User: The target is a phosphoesterase from Bacteroidota, and the binder is a nanobody.
Target sequence: MSTKIALISDSHSYIDHKTLQYLESVDEIWHAGDIGALQVMEQLPVEKRVRAVFGNIDDEACRARYPEWDAFEVEGIKVLMTHIGGKPPRYAKGVWSRIKAEMPQVFICGHSHICKVEFDQKLNCLYMNPGAIGQQGFHQMRTMLLFELSDGKIKNLQVVELGRRGR
Starting nanobody sequence: EVQLVESGGGLVQPGGSLRLSCAASGSIDGILLHAWYRQAPGKGRELVAGIEITGSTNYADSVKGRFTISRDNAKNTLYLQMNSLRPEDTAVYYCAFLVLDIRLGKPIDYWGQGTLVTVSS

This is the structural model for those sequences.
């Protein structure tokens, strides 16, 4: 059995048609925070499973609807998601300890707007940051990740370039 | 099951150039890193250059500006262009693909058998 995932982050109130086309093709949509206006989430296909965390720019309405940390399991893969994660080997405050306590196979964050996928051998954990789908920030290219989860494996992992920022 | 085969090594004078090629038999899904490593006599294996799944490249400090990594996805081939070669670049060069299989708790490494590069006057 296989579950198709689109992983996005840092929309900052912006989601375009190109991004939405990719989201139609998956089973679950994961948003790693800095959503901005909740209208972003209202535009997502209603029949898809949505998992999200809030980020540092998100207001009280967003924070009331989504948690700061989300721990879940899909296809036998344990996932831990939060917005401000840092990156290997220098994780943000409290992140390394939380990963050790939760023992996820996949850790997901956003915030940096820089797409990164790396296996951390010390934590035995796959680090993922999809970069930003939005127009605000210092990133030059808007990105997201697409992949499939099946029986403890990640398959067909792709970095999708959505266009240059500001265009 | 997947085989990586390097070619293009040999003897070259200091200041010369070589282009290494690495051909993969079959298709591999989930590659986190396409990389070249090298191992000089009596030393450990070190990363020379890599292309991450994001398209980002990285180089060892000792080769920056002289070596260029590239890949041709249609031919399933990885390349290393080595310019301005120095005697300290003498090593066996290995092609490696790091593939994610999280059931094992670490990436699965596919390695070639290596190709010898000798830089000598």
């Amino acid at each position: 059995m296989s579950t198709k995932i689109a992983l996005i982050s840092d929309s900052h109130s912006y989601i375009d048609h190109k991004t939405l086309q990719y989201l139609e093709s998956v089973d679950e949509i994961w948003h790693a925070g800095d959503i901005g206006a909740l209208q972003v989430m209202e535009q997502l296909p209603v029949e898809k499973r949505v998992r999200a965390v809030f980020g540092n720019i998100d207001d009280e309405a967003c924070r009331a609807r989504y948690p700061e940390w989300d721990a879940f399991e899909v296809e036998g893969i344990k996932v831990l998601m939060t917005h401000i994660g840092g990156k290997p080997p220098r994780y943000a405050k409290g992140v390394w300890s939380r990963i050790k306590a939760e023992m996820p196979q996949v850790f997901i964050c956003g915030h940096s707007h820089i797409c990164k996928v790396e296996f951390d051998q010390k934590l035995n954990c796959l680090y993922m940051n999809p970069g930003a789908i939005g127009q605000q920030g210092f990133h030059q290219m808007r990105t997201m990740l697409l992949f499939e989860l099946s029986d403890g494996k990640i398959k067909n992992l792709q970095v999708v370039e959505l266009g240059r920022r500001g265009r | 099951e997947v085989q990586l085969v390097e070619s293009g090594g040999g003897l070259v004078q200091p200041g010369g150039s070589l282009r290494l090629s690495c051909a993969a038999s079959g298709s591999i899904d989930g590659i986190l890193l396409h990389a070249w490593y090298r191992q000089a006599p009596g030393k450990g294996r070190e990363l020379v250059a890599g292309i991450e799944i994001t398209g980002s490249t990285n180089y060892a400090d000792s080769v920056k500006g002289r070596f260029t990594i590239s890949r041709d996805n249609a031919k399933n081939t990885l390349y290393l262009q080595m310019n301005s070669l120095r005697p300290e670049d003498t090593a066996v060069y290995y092609c490696a693909f790091l593939v994610l299989d999280i059931r094992l708790g670490k990436p699965i490494d596919y390695w070639g058998q290596g190709t010898l590069v000798t830089v000598s006057s």
Every structure and every binding effect discussed here is computed, not measured. Counting residues sequentially along each chain, does L100→V in CDR3 improve the nanobody's predicted affinity for the target?

Reply: Yes, predicted affinity improves, and this mutant becomes the reference. L100 packs on the target's L126 and I154, while V100 packs on the target's F119. Nearby, the binder's I102 gains packing on L126 and a hydrogen bond from its backbone to the target's Q105. A smaller hydrophobic side chain probably still suits this greasy surface while letting its neighbor settle closer.

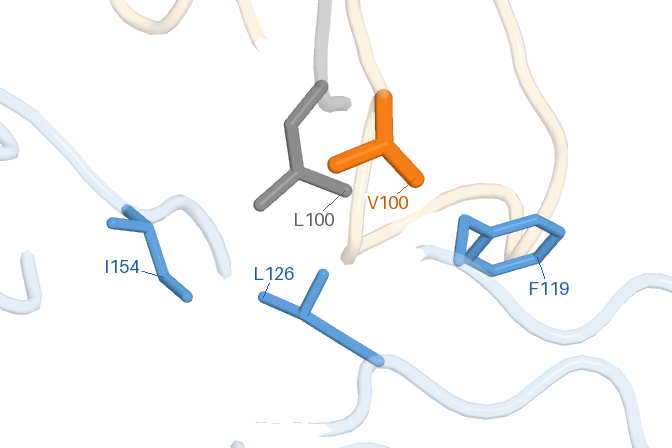
L100→V, with the old side chain in gray, the new one in orange and the target's F119, L126 and I154 in blue. In every panel, a dashed line is a polar contact in that particular model; the text follows the consensus of the predictions, so the two can differ.

User: Does the L32→R mutant, changed in CDR1, retain, exceed or fall short of the reference's predicted binding?

Reply: It falls far short in the prediction, so the reference stays. L32 makes only light contact with the target's V117, F119, L126 and L157, all hydrophobic. The model cannot place R32 reliably, so there are no new contacts to read. The likely problem is a charged side chain facing a nonpolar patch.

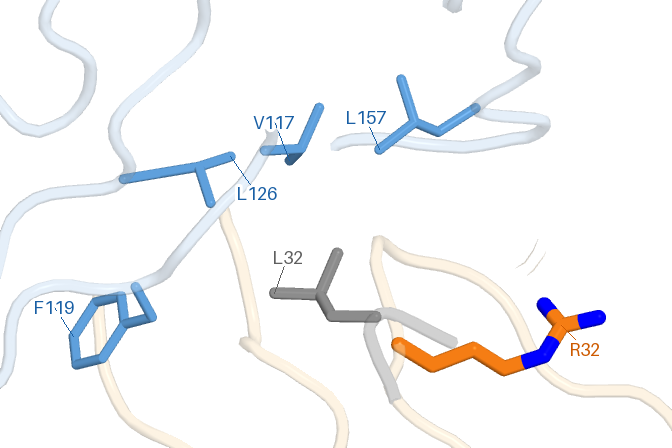
L32→R, laid onto the earlier design's pose, near the target's V117, F119, L126 and L157.

User: If R103→Y went into CDR3, would the complex be more or less stable?

Reply: Less stable, according to the prediction, and the reference is unchanged. The side chain of R103 hydrogen-bonds to the backbone of the target's D151, and the residue also pairs backbone to backbone with G152. Y103 keeps the G152 pairing and packs on the target's K153, but the D151 bond goes. So do two others: D29 to the backbone of N156, and the backbone of I102 to Q105. Arginine sits uncomfortably close to K153, yet its positive charge may still be useful beside the acidic D151, and tyrosine has none.

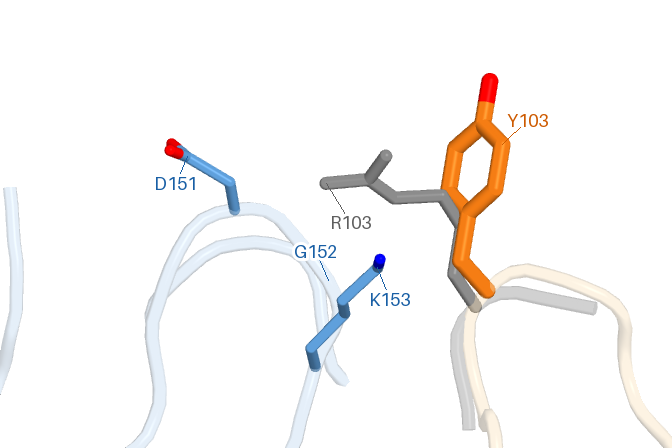
R103→Y beside the target's D151, G152 and K153.

User: Does the double replacement E52→A + R103→D, in CDR2 and CDR3, improve predicted affinity?

Reply: No, predicted affinity drops sharply, and the reference stands. E52 forms a salt bridge with the target's K116, which alanine cannot make. At 103, a negative charge replaces a positive one near the target's D151, itself negative. Either change could plausibly hurt, but they were made together and neither new residue is placed with confidence, so the loss cannot be divided between them.

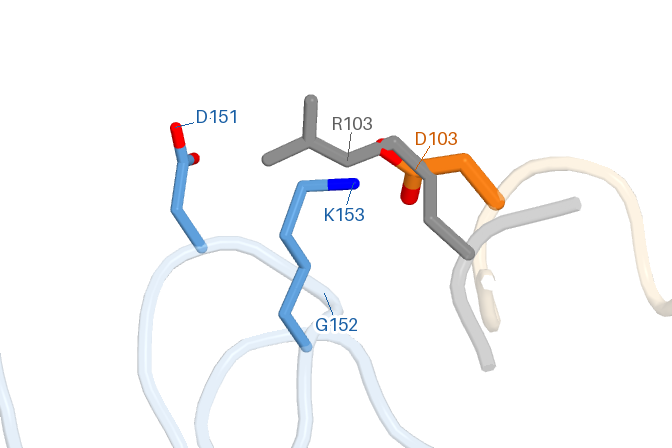
The R103→D part of the double mutant, with the target's D151, G152 and K153.

User: What about D29→F in CDR1 + G105→L in CDR3: does this mutant retain, exceed or fall short of the reference's predicted binding?

Reply: It is predicted to fall far short, so neither replacement is kept. D29 packs on the target's K155 and its side chain hydrogen-bonds to the backbone of N156. Phenylalanine has neither the charge nor the hydrogen-bonding groups for that spot. G105 merely grazes the target's F119 and N124. Both new side chains lack a dependable position in the model, and the pair leaves the share of each unknown.

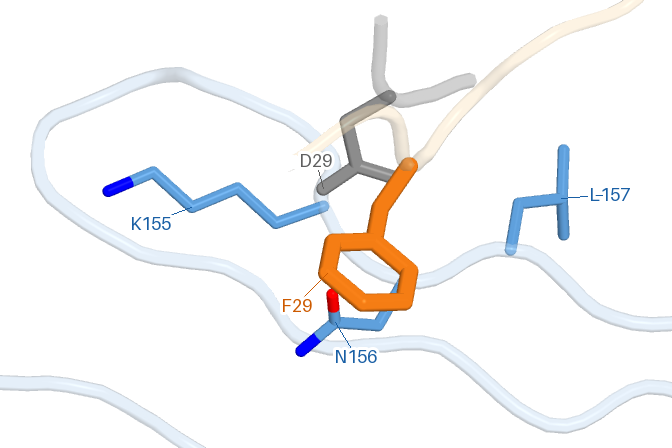
The D29→F part of the double mutant, near the target's K155, N156 and L157.

User: Would G105→R alone make the complex more or less stable?

Reply: More stable, by prediction, and R105 is carried forward in the new reference. Where glycine has almost no contact, the arginine side chain hydrogen-bonds to the backbone of the target's M103 and P104 and packs on Q105 and N124. The D29 bond to N156 and the I102 backbone bond to Q105 are both absent from this model. The new contacts of a long, polar side chain probably more than compensate.

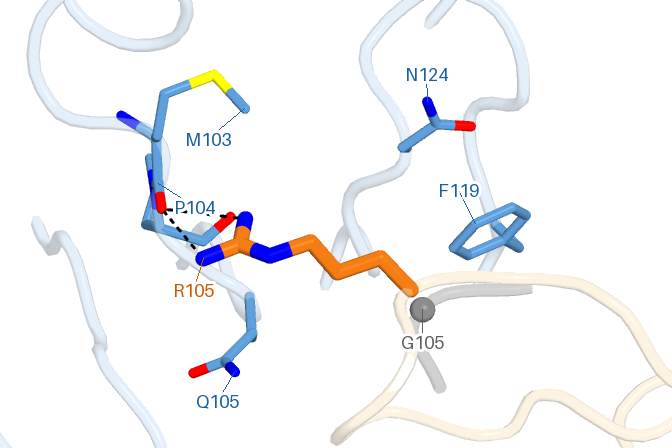
G105→R with the target's M103, P104, Q105, F119 and N124.

User: Does P107→L, also in CDR3, improve predicted affinity?

Reply: Yes, it is predicted to improve, and L107 joins the reference. P107 packs on the target's F119; L107 does too, and adds Q121. Elsewhere in the binder, L32 now packs on F119 and L126, and T54 on V159. Leucine's larger hydrophobic side chain likely covers more of this surface.

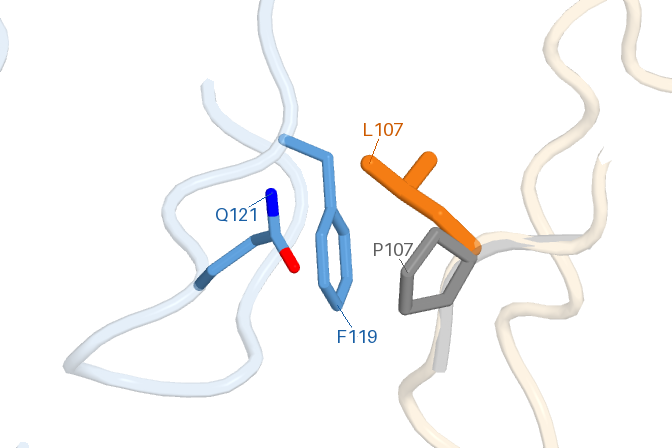
P107→L against the target's F119 and Q121.

User: Position 52 in CDR2 again, now by itself: does E52→F retain, exceed or fall short of the reference's predicted binding?

Reply: It falls short in the prediction, and E52 stays. The glutamate's salt bridge with the target's K116 disappears, and F52 finds no lasting contact with the target in its place. An uncharged ring cannot pair with a lysine's charge as glutamate does, which probably accounts for the loss.

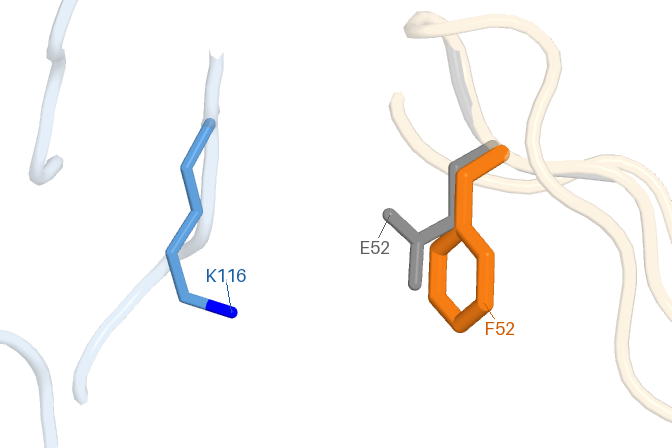
E52→F near the target's K116.

User: If L32→P went into CDR1, would the complex be more or less stable?

Reply: Less stable, the model predicts, so L32 remains. In the current reference, L32 packs on the target's F119 and L126. P32 holds no consistent contact, and T54 loses its packing on V159. Proline is nonpolar as well, but it is smaller than leucine and probably fills this hydrophobic spot less well.

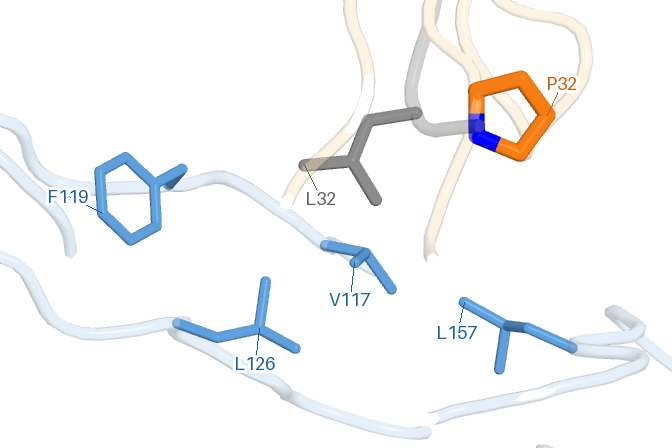
L32→P with the target's V117, F119, L126 and L157.

User: Does K106→T in CDR3 improve predicted affinity?

Reply: No, predicted affinity is about steady, and K106 is kept. Lysine and threonine alike make only slight contact with the target's F119. With so little interaction before or after, the side chain here probably matters little.

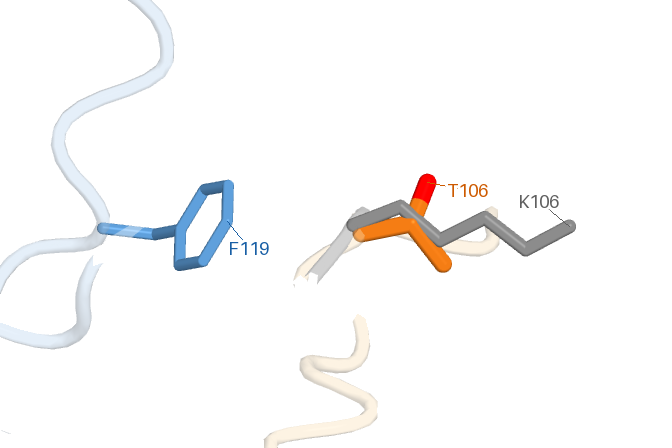
K106→T near the target's F119.

User: Does the CDR3 double mutant V100→F + I102→D retain, exceed or fall short of the reference's predicted binding?

Reply: It is predicted to fall far short, and both original residues stay. V100 packs on the target's F119, while I102 packs on I77, L126, K153 and I154. Neither replacement is modelled in a trustworthy position. An acidic side chain suits the mostly hydrophobic surroundings of 102 poorly, but the bulkier F100 may also contribute, and this mutant cannot separate them.

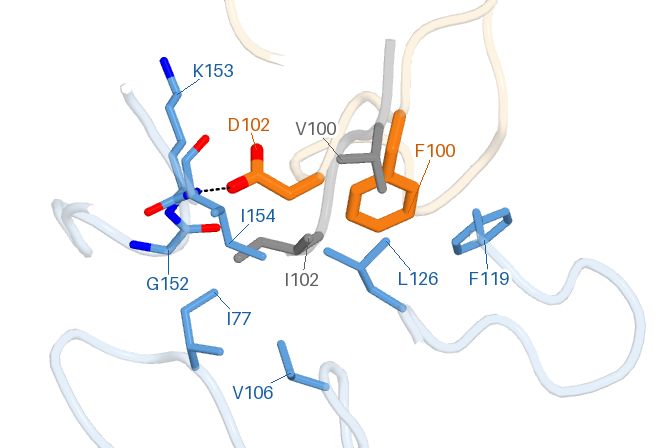
V100→F + I102→D among target residues including I77, F119, L126 and I154.

User: And I102→F alone: would the complex be more or less stable?

Reply: About equally stable in the prediction, so the reference keeps I102. F102 still packs on the target's I77, L126, K153 and I154, and adds Q105, V106 and G152. Its backbone also bonds to Q105 and G152, and D29 gains a salt bridge with K155. Against that, R103 loses its backbone pairing with G152, and R105 its bond to the backbone of P104. These gains and losses may roughly cancel.

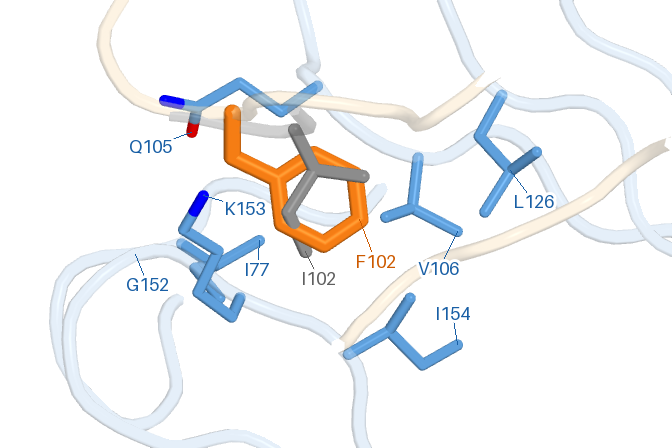
I102→F with target residues including I77, V106, L126 and I154.

User: Does E52→L in CDR2 improve predicted affinity?

Reply: No, it is predicted to drop, and E52 stays in the reference. L52 loses the salt bridge with the target's K116 and settles into no stable contact of its own. As with phenylalanine, a hydrophobic side chain offers nothing to match the lysine's charge.

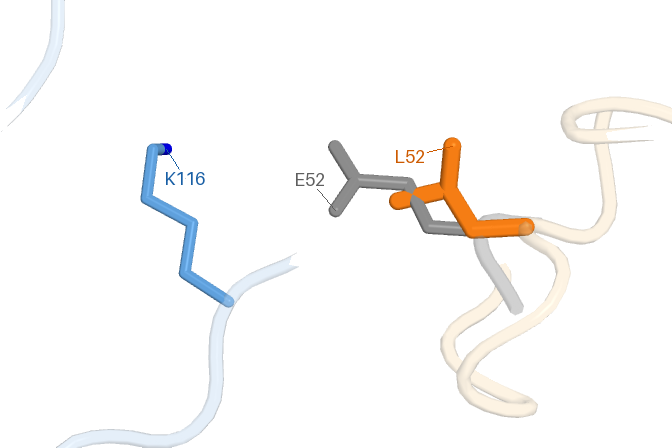
E52→L near the target's K116.

User: Does I102→L + L107→T, both in CDR3, retain, exceed or fall short of the reference's predicted binding?

Reply: It exceeds it, by prediction, and both replacements enter the reference. L102 keeps packing on the target's I77, L126 and I154, swapping K153 for V106, so its contacts become wholly hydrophobic. T107 still packs on F119 and now hydrogen-bonds to Q121, a polar partner that leucine could only pack against. Both changes look chemically suitable, but the gain belongs to the pair.

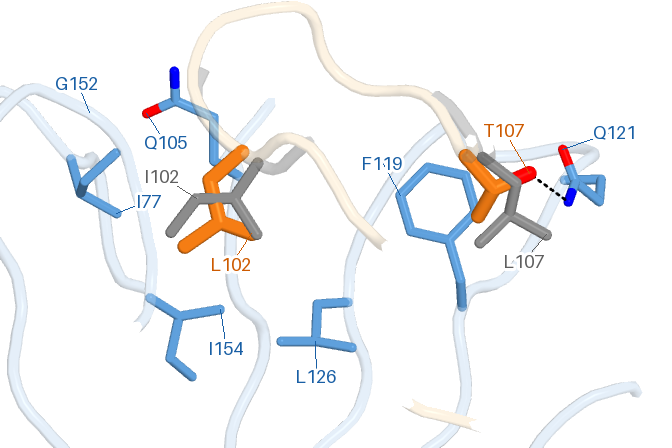
I102→L + L107→T with target residues including I77, F119, Q121 and L126.

User: If I53→V went into CDR2, would the complex be more or less stable?

Reply: About equally stable, the model predicts, and I53 is retained. Both side chains pack on the target's V117 and L157; the only listed loss is T54's packing on C115. Valine is slightly smaller but just as nonpolar, which probably explains the small effect.

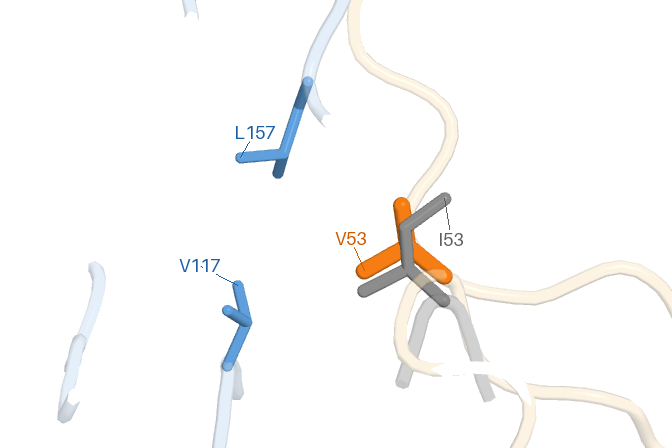
I53→V against the target's V117 and L157.

User: Does I53→N improve predicted affinity?

Reply: No, predicted affinity drops, and I53 stays. N53 loses the packing on the target's V117 and has only faint contact with L157 and V159. A polar side chain is probably a poor match for these hydrophobic neighbors.

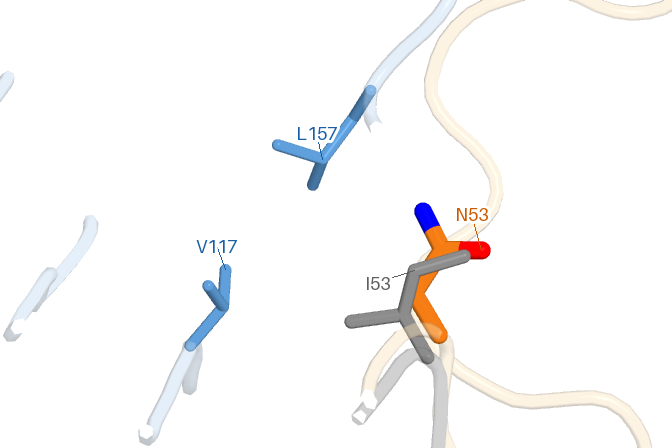
I53→N near the target's V117 and L157.

User: Does R105→G, which restores the starting residue in CDR3, retain, exceed or fall short of the reference's predicted binding?

Reply: It falls short in the prediction, so R105 is kept. In the reference, its side chain hydrogen-bonds to the backbone of the target's M103, P104, L123 and N124, and packs on M103 and Q105. G105 leaves just a light touch on F119 and N124. Having no side chain to make those bonds is the likely cost.

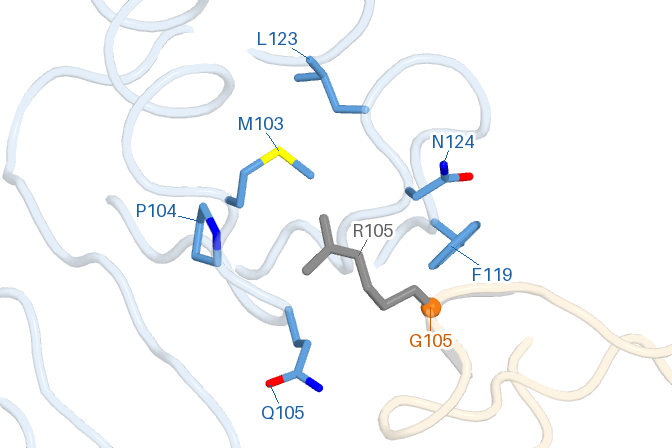
R105→G with target residues including M103, P104, L123 and N124.

User: Would R103→K in CDR3 make the complex more or less stable?

Reply: About equally stable, by prediction, and the reference keeps R103. K103 retains the backbone pairing with the target's G152 and the packing there, but loses the side-chain bond to the backbone of D151. That bond therefore seems not to be decisive by itself. Lysine's positive charge, which tyrosine lacks, may be what matters.

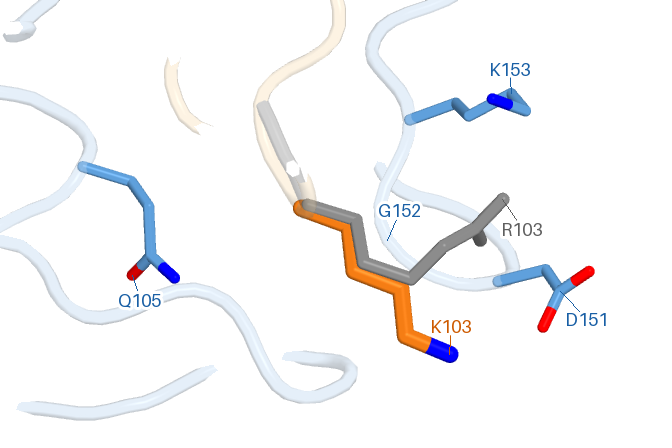
R103→K beside the target's Q105, D151, G152 and K153.

User: Which design is best overall, and what does this target want from a binder?

Reply: The best is the reference that carries V100, L102, R105 and T107, predicted to bind far better than the starting nanobody.
Final nanobody sequence: EVQLVESGGGLVQPGGSLRLSCAASGSIDGILLHAWYRQAPGKGRELVAGIEITGSTNYADSVKGRFTISRDNAKNTLYLQMNSLRPEDTAVYYCAFLVVDLRLRKTIDYWGQGTLVTVSS

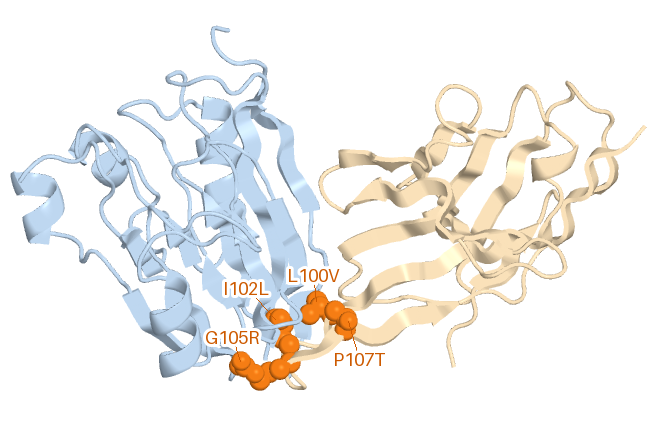
The whole final complex, with the target in pale blue, the binder in pale orange and the side chains that differ from the start as orange spheres.

The predictions favor matching each part of the target's surface in kind. Its hydrophobic patch calls for nonpolar side chains at binder positions 32, 53, 100 and 102. Leucine serves well at 32, where arginine and proline both lose, and isoleucine or valine at 53, where asparagine loses. Valine is favored over leucine at 100. At 102, isoleucine and phenylalanine score alike; leucine is promising, though it was tested only alongside T107.

The charged and polar spots want something else. Position 52 needs glutamate for the target's K116, since phenylalanine and leucine both lose. Position 105 favors arginine, which reaches the target's backbone around M103 and P104, over glycine. Position 103 accepts arginine or lysine but not tyrosine. At 107, leucine improves on proline, and threonine may suit Q121 better still, with its share of the gain unproven. Position 106 seems tolerant.

The things to avoid are charge against the hydrophobic patch and loss of the partner for K116. Aspartate at 102 or 103, and phenylalanine at 29 or 100, appear only in double mutants that fail badly, so suspicion of each is reasonable but unconfirmed. Whether any of these designs actually binds remains unknown.